The target, a SnoaL-like protein from Actinomycetospora, had the sequence: MSGTTSAELEATVRGYMDACTSGDADAVAAHLAGNARHFFPPDMYDGPWVGARVIAQRWATAVRERGSSWTVDAIVVDEPRRQAVCEWTHHKGSLGVILRGAEWYEFDDDGLITEIRAYYASPQASGYERLELGGFEYAERGYPYP

The starting design, a 68-residue minibinder, had the sequence: SVEERFDFVMEVLASPDSDLTKEDIRLFIGVLKSDLRRAIRSGETGEEADAYKASLVEMIAELEALLQ

Predicted structure:
Amino acid sequence: MSGTTSAELEATVRGYMDACTSGDADAVAAHLAGNARHFFPPDMYDGPWVGARVIAQRWATAVRERGSSWTVDAIVVDEPRRQAVCEWTHHKGSLGVILRGAEWYEFDDDGLITEIRAYYASPQASGYERLELGGFEYAERGYPYP
Amino acid sequence: SVEERFDFVMEVLASPDSDLTKEDIRLFIGVLKSDLRRAIRSGETGEEADAYKASLVEMIAELEALLQ
């Protein structure tokens, strides 16, 4: 399968996140199957988002309106199942907001992303400061925005 | 500055096509509240410190009204 080695699938996830950060909707859409779906927790972003162009436009808008950027902080790829899971940080730079989470990716036979399932770290009880893991040593582990 | 960030957020919210959500606003309020707590815990006093804390209180109140 062309474009479906472990290294190629990882490169697709990293390329997709870089494209999202770039704010270039065409670059984002190039990583997605035309009918790709992006799932979120309930009531978030009026999800799910259906279609490569919808996903691409919504993330480009996030860059424009939130100053969004993303990093892939860790990634695991399962080539035989054509799945990947990454841990990400989403910095909404214009708001000063930091979100941490993970997401599953599924790919088609050509290595394009067909599905994204996003899981956000739970909010803390007091104040809406960051959506991060409690007690996790972000600075010592080399994460951005400790 | 926090004032520049607040002005940007309010400018985006003024657009009828804004994609900012109530959750974005809640998280931004959280950032401002964290700034306010830090300013209070610093123990800094004086006209400038008081004005800074007062401006944070006002920004938070304005954003909270948008969630009503």

The site comprised a target helix bearing Arg58, Thr61, Glu65 and Arg66, a stretch of strand and loop from Lys92 to Val97, and a loop carrying Glu129 and Leu131. The binder's first helix lay against target Glu65, Ser94 and Leu95, its following loop met the target helix, and its second helix ran from target Arg66 to Glu129.

All structures and binding outcomes were computed, and none was tested by experiment. Each variant was made from the template, meaning the best design up to that point. Residues below belong to the binder unless assigned to the target.

For Asp17→Ala + Asp24→Asn + Arg26→Met, predicted binding moved sharply downward. Asp24 had formed salt bridges with target Arg66 and Lys92, whereas Asp17 only grazed the target and Arg26 made no lasting contact. The variant could not be placed reliably, but neutralizing Asp24 was a plausible cause.

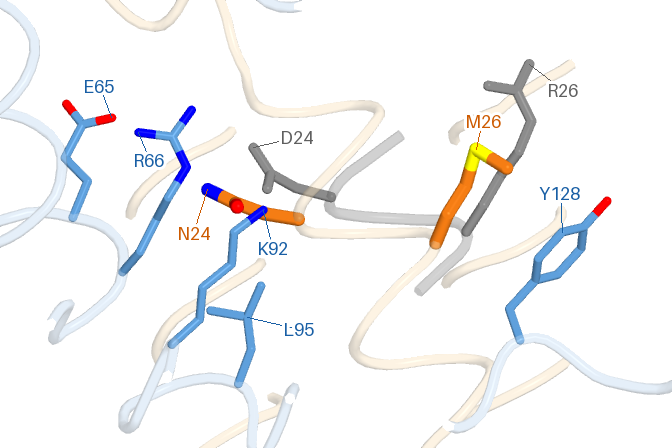
Asp24→Asn + Arg26→Met overlaid on the template pose near target Glu65, Arg66, Lys92, Leu95 and Tyr128, with old side chains gray, new ones orange and target residues blue. Only one of the repeated predictions is pictured each time, with dashes for its possible hydrogen bonds; the description keeps to bonds found in a majority of the models.

The complex bearing Arg26→Val + Gly30→Val was predicted to be looser than the template's. Position 26 stayed out of contact, while Val30 pressed against target Gly127, Tyr128 and Glu129. The salt bridge to target Glu129 passed from Arg37 to Arg38, Leu27 reached target Gln124, and Val9 left target Leu95, suggesting that added bulk had shifted the binder.

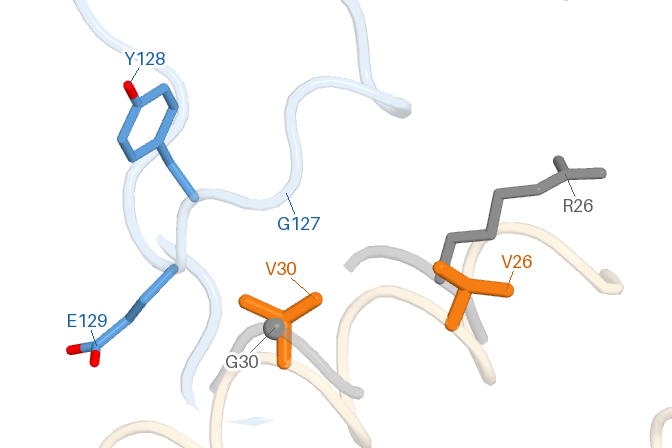
Arg26→Val + Gly30→Val with target Gly127, Tyr128 and Glu129.

When Asp19→Ser + Glu64→Lys was modeled, it appeared to impair binding severely, leaving no dependable pose. Loop residue Asp19 had paired with target Arg58, a salt bridge that serine cannot make. Glu64, in the third helix, had no stable target partner.

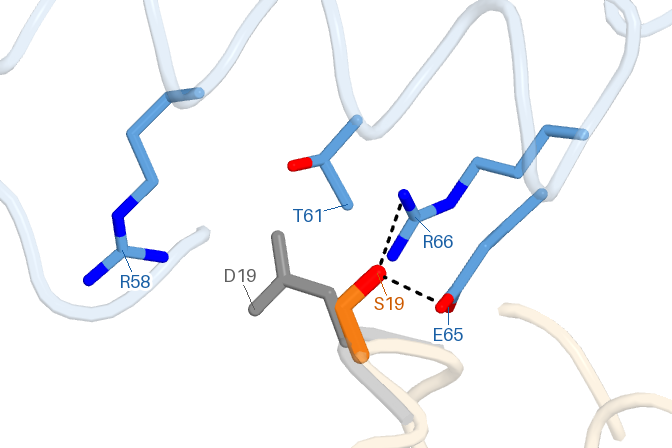
Asp19→Ser with target Arg58, Thr61, Glu65 and Arg66.

With Arg5→Gln + Val12→Ala, the binder was expected to bind far less strongly. In the first helix, Arg5 had lain along target residues 94 to 96, hydrogen bonding to the Ser94 backbone, and Val12 had rested on target Glu65. Shorter side chains may have lost that reach, although their placement was uncertain.

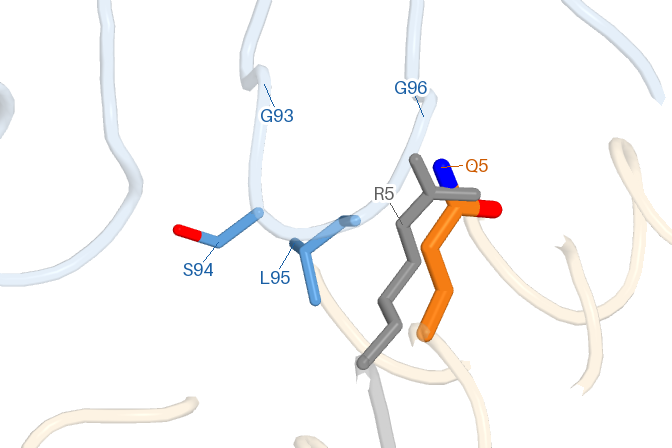
Arg5→Gln with target Gly93, Ser94, Leu95 and Gly96.

Relative to the template, Asp17→Asn + Phe28→Ile made the predicted interaction much weaker and its geometry unclear. Asp17 had been peripheral, but Phe28 in the second helix had covered target Leu95, which a smaller, β-branched isoleucine might do poorly.

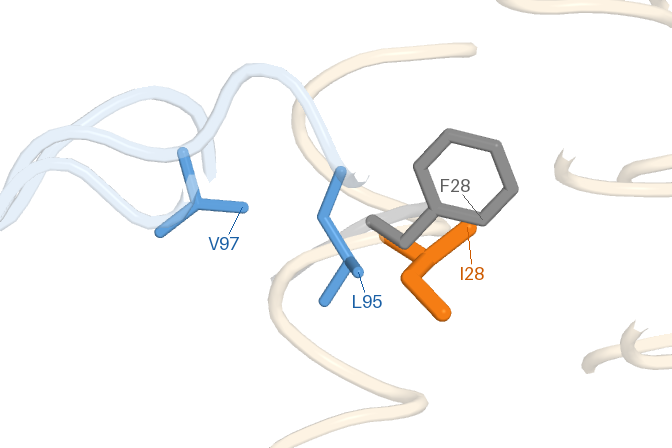
Phe28→Ile overlaid on the template pose near target Leu95 and Val97.

After Asp19→Thr + Asp24→Tyr, computed affinity worsened greatly, and no convincing complex emerged. The changes removed the carboxylates facing target Arg58, Arg66 and Lys92, probably leaving this basic patch without partners.

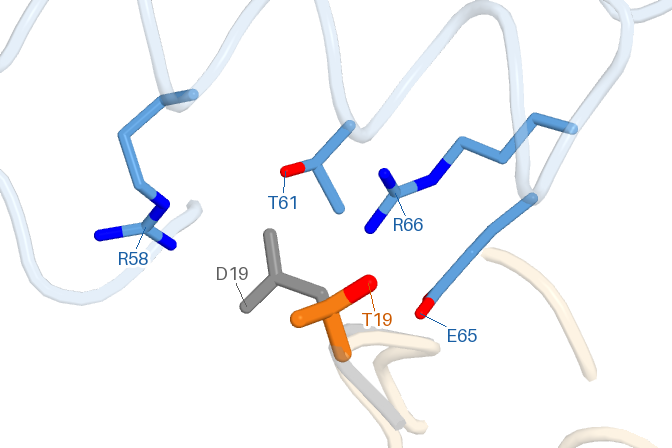
Asp19→Thr overlaid on the template pose near target Arg58, Thr61, Glu65 and Arg66.

Arg5→Val + Arg37→Tyr sent predicted binding steeply downward. The arginines had engaged separate target loops, Arg5 at target Ser94 and Arg37 through a salt bridge to target Glu129. Neither replacement offered a long, charged side chain, which may explain why the binder found no settled position.

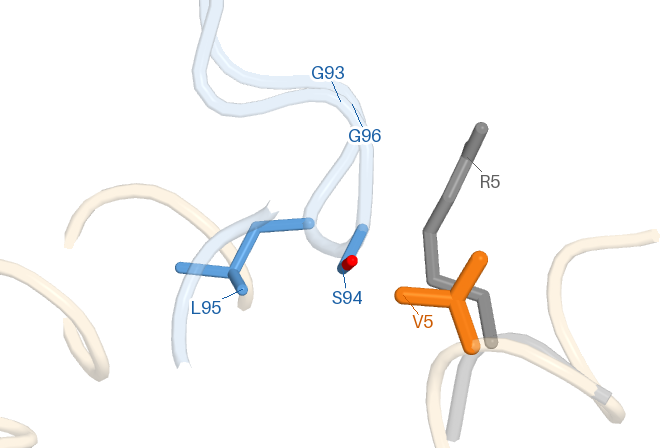
Arg5→Val overlaid on the template pose near target Gly93 to Gly96.

The complex carrying Leu27→Phe + Ser34→Lys was modeled as far looser, with no trustworthy arrangement. In the second helix, Leu27 had sat against the hydrophobic target residues Val97 and Leu131, and Ser34 against target Glu129. Either larger replacement could have crowded the interface.

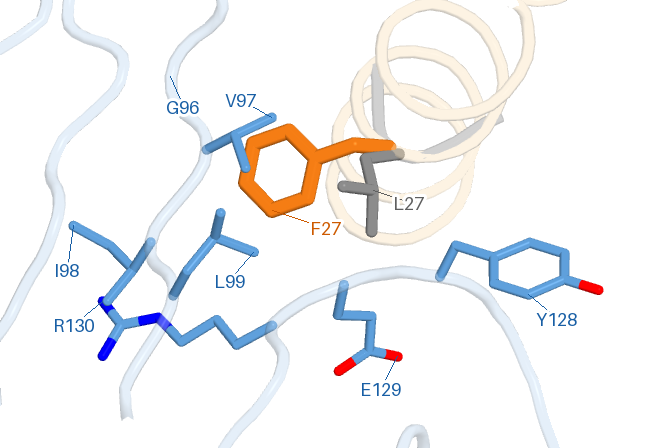
Leu27→Phe overlaid on the template pose near target Val97, Leu99, Tyr128 and Glu129.

In the model, Val9→Thr + Asp19→Asn appeared to impair binding greatly. Both changes roughly preserved shape, but one put a hydroxyl where valine had touched target Leu95, and the other removed the charge facing target Arg58. Chemistry thus seemed to matter, though no reliable structure could show how.

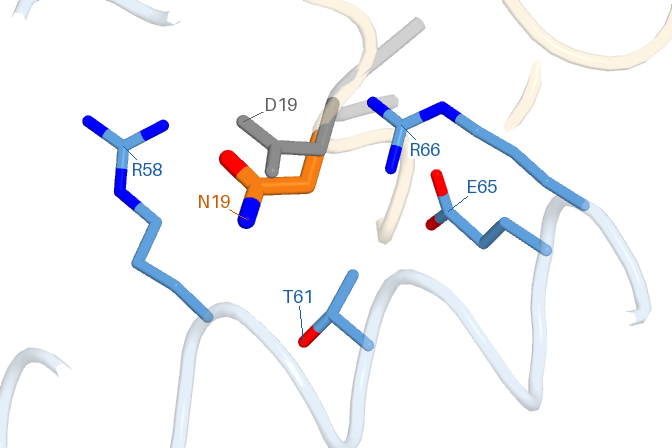
Asp19→Asn with target Arg58, Thr61, Glu65 and Arg66.

Changed by Leu27→Phe + Ser34→Asn, the binder was expected to hold the target much less strongly, and its orientation was unresolved. This second loss with phenylalanine suggested that a rigid ring fitted poorly by target Val97 and Leu131, although Ser34 had again been replaced alongside it.

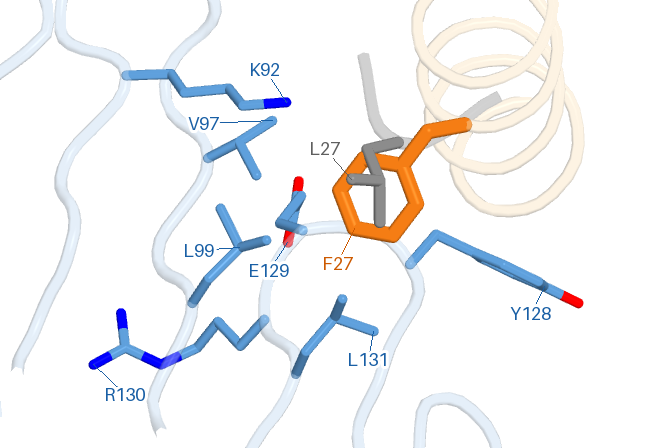
Leu27→Phe with target Lys92, Val97, Leu99, Tyr128 and Leu131.

Compared with the template, Phe8→His + Asp19→Glu made the predicted interaction stronger. Phe8 had simply leaned on target Glu65 and Ser94; histidine kept the latter contact and hydrogen bonded to the backbone of the former. Glu19 retained the salt bridge to target Arg58 and the backbone hydrogen bonds to target Glu65 and Arg66, and its longer chain now also packed against that Arg58. Either gain might have offset the loss of Arg5's hydrogen bond. Both changes entered the template.

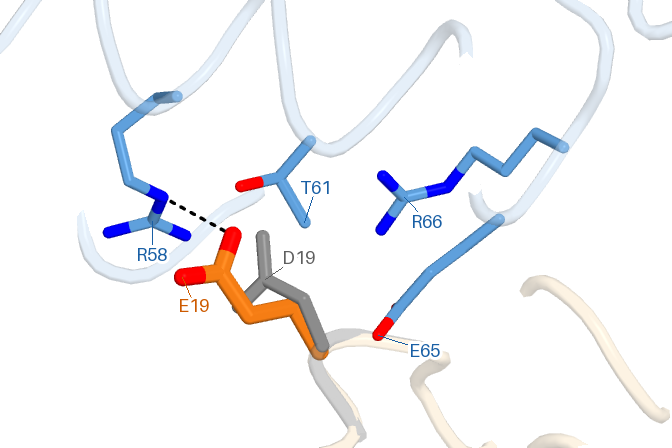
Asp19→Glu with target Arg58, Thr61, Glu65 and Arg66.

With Val12→Phe + Asp24→Asn, computed affinity worsened severely and the binding mode became uncertain. Asparagine again removed the charge paired with target Arg66 and Lys92, while phenylalanine may have been too large beside target Glu65.

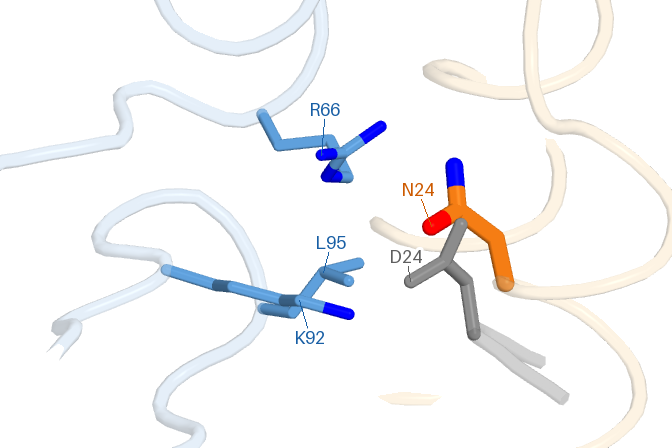
Asp24→Asn with target Arg66, Lys92 and Leu95.

For Asp17→Trp + Asp24→Glu, predicted binding fell steeply, without a credible pose. Glutamate preserved the charge, so the bridges to target Arg66 and Lys92 may have required aspartate's shorter reach. A bulky tryptophan in the loop near target Glu65 could equally have been responsible.

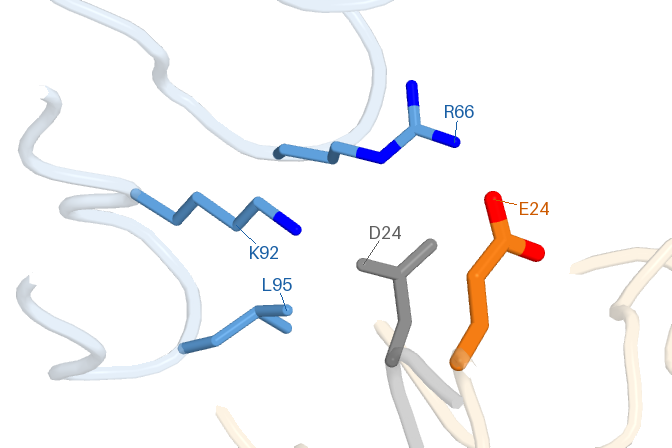
Asp24→Glu overlaid on the template pose near target Arg66, Lys92 and Leu95.

The complex bearing Ser18→Asn + Glu23→Gln + Ser34→Gly was predicted to be looser. Position 18 remained marginal. In the template, Glu23 lay against target Gln124 and Ser34 hydrogen bonded to target Glu129; Gln23 merely brushed target Leu131, and Gly34 kept no regular contact. Leu20 also lost its backbone hydrogen bond to target Glu65, so several small losses probably accumulated.

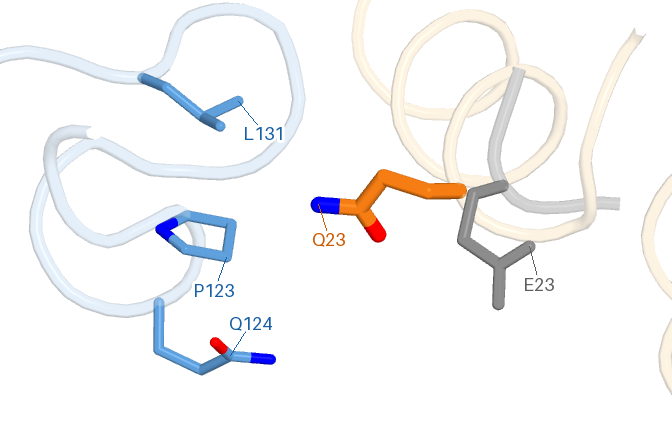
Glu23→Gln with target Pro123, Gln124 and Leu131.

Modeling Leu27→Arg + Ser34→Lys indicated badly impaired binding and gave no clear placement. Arginine would have brought a charge against nonpolar target Val97 and Leu131, while lysine replaced the small serine that had hydrogen bonded to target Glu129.

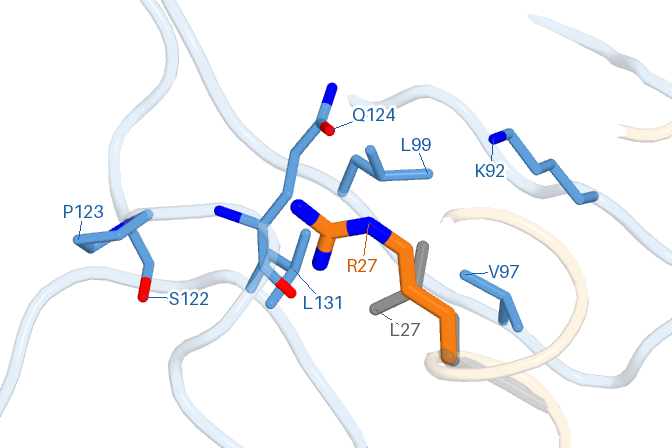
Leu27→Arg overlaid on the template pose near target Lys92, Val97, Leu99 and Leu131.

Given Glu19→Asp + Leu27→Asp + Phe28→Ile, the binder was expected to bind far less strongly, in no definite orientation. Aspartate had been tolerated at position 19 in the starting design. The likelier causes were therefore a carboxylate facing target Val97 and Leu131 and the missing ring over target Leu95.

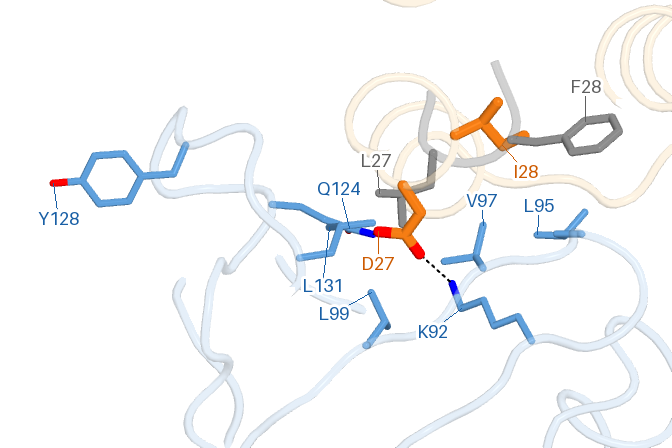
Leu27→Asp + Phe28→Ile with target Leu95, Val97, Leu99 and Leu131.

Against the template, Leu27→Pro + Val31→Met made the computed interaction much weaker. Both original residues had contacted target Val97, and Val31 also met target Glu129. The new contacts could not be established, but proline, lacking a backbone amide hydrogen, may have distorted the second helix.

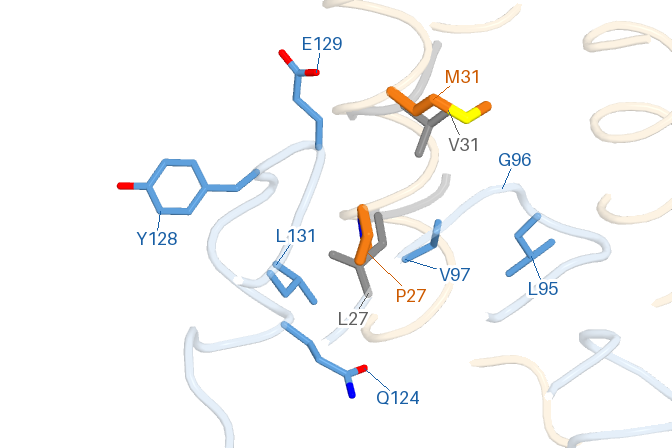
Leu27→Pro + Val31→Met with target Val97, Tyr128, Glu129 and Leu131.

After Glu23→His + Leu27→Met, predicted affinity improved. Position 23 exchanged target Gln124 for target Met44. Met27 kept leucine's partners and extended to target Lys92, Leu99 and Tyr128, plausibly because a flexible, unbranched chain could follow this largely hydrophobic surface. Arg26 also came to rest on target Tyr128, while Asp24 lost touch with target Leu95. Neither change was tested alone, and both were carried into the template.

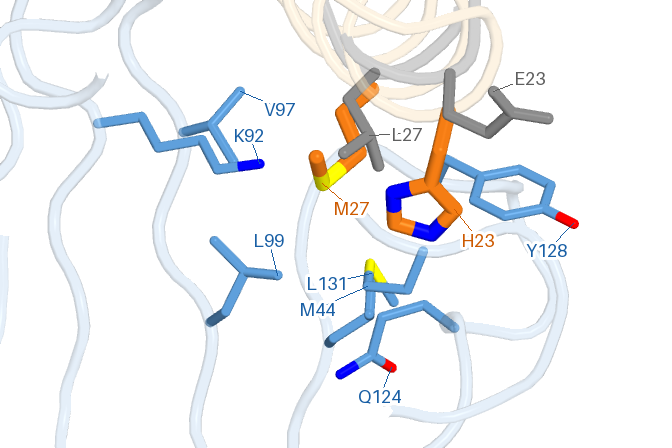
Glu23→His + Leu27→Met with target Met44, Val97, Leu99, Tyr128 and Leu131.

For Glu11→Asp + Ser15→Asn + Glu58→Lys, predicted binding moved upward. These positions, in the first helix, the loop and the third helix respectively, made no persistent target contact before or after, so the contacts did not explain the gain. All three changes were kept.

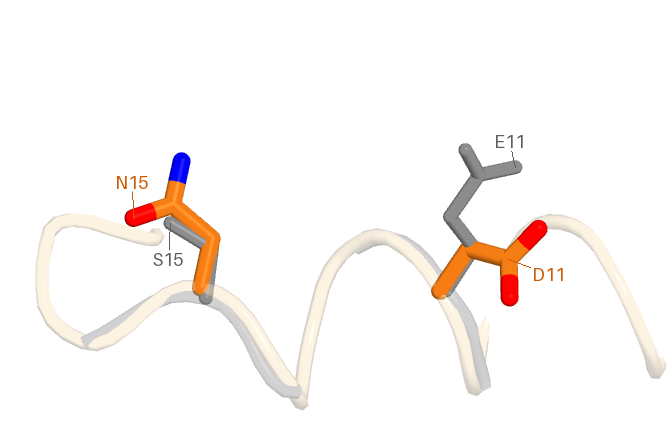
Glu11→Asp + Ser15→Asn, with no target residue near enough to be drawn.

This last variant was the best overall and was predicted to bind far better than the starting design, through a confidently modeled interface. It combined Phe8→His + Glu11→Asp + Ser15→Asn + Asp19→Glu + Glu23→His + Leu27→Met + Glu58→Lys in the sequence: SVEERFDHVMDVLANPDSELTKHDIRMFIGVLKSDLRRAIRSGETGEEADAYKASLVKMIAELEALLQ

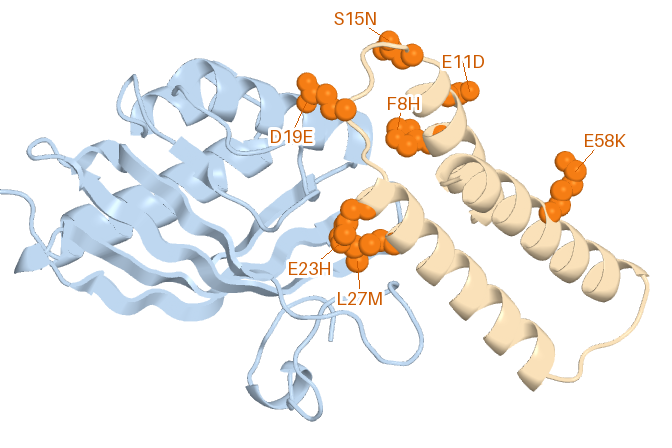
The final complex, with the target pale blue, the binder pale orange and side chains differing from the start as orange spheres.

Taken together, the predictions favored acidic residues opposite the target's basic patch: Glu19 for target Arg58, and Asp24 for target Arg66 and Lys92. Beside these they favored nonpolar packing, with a flexible Met27 on target Val97, Leu99, Tyr128 and Leu131, and with Val9 and Phe28 on target Leu95. Around this center, His8 hydrogen bonded to the backbone of target Glu65, His23 met target Met44, Arg5 lay along target Ser94 and Leu95, and a small Ser34 and a basic Arg37 engaged target Glu129.

The predictions disfavored variants with neutral residues at positions 19 or 24; a charged, aromatic or proline residue at 27; added bulk at 30; or replacements for Arg5, Val12, Phe28 or Ser34. Because every variant combined several changes, each of these positional preferences remained an inference.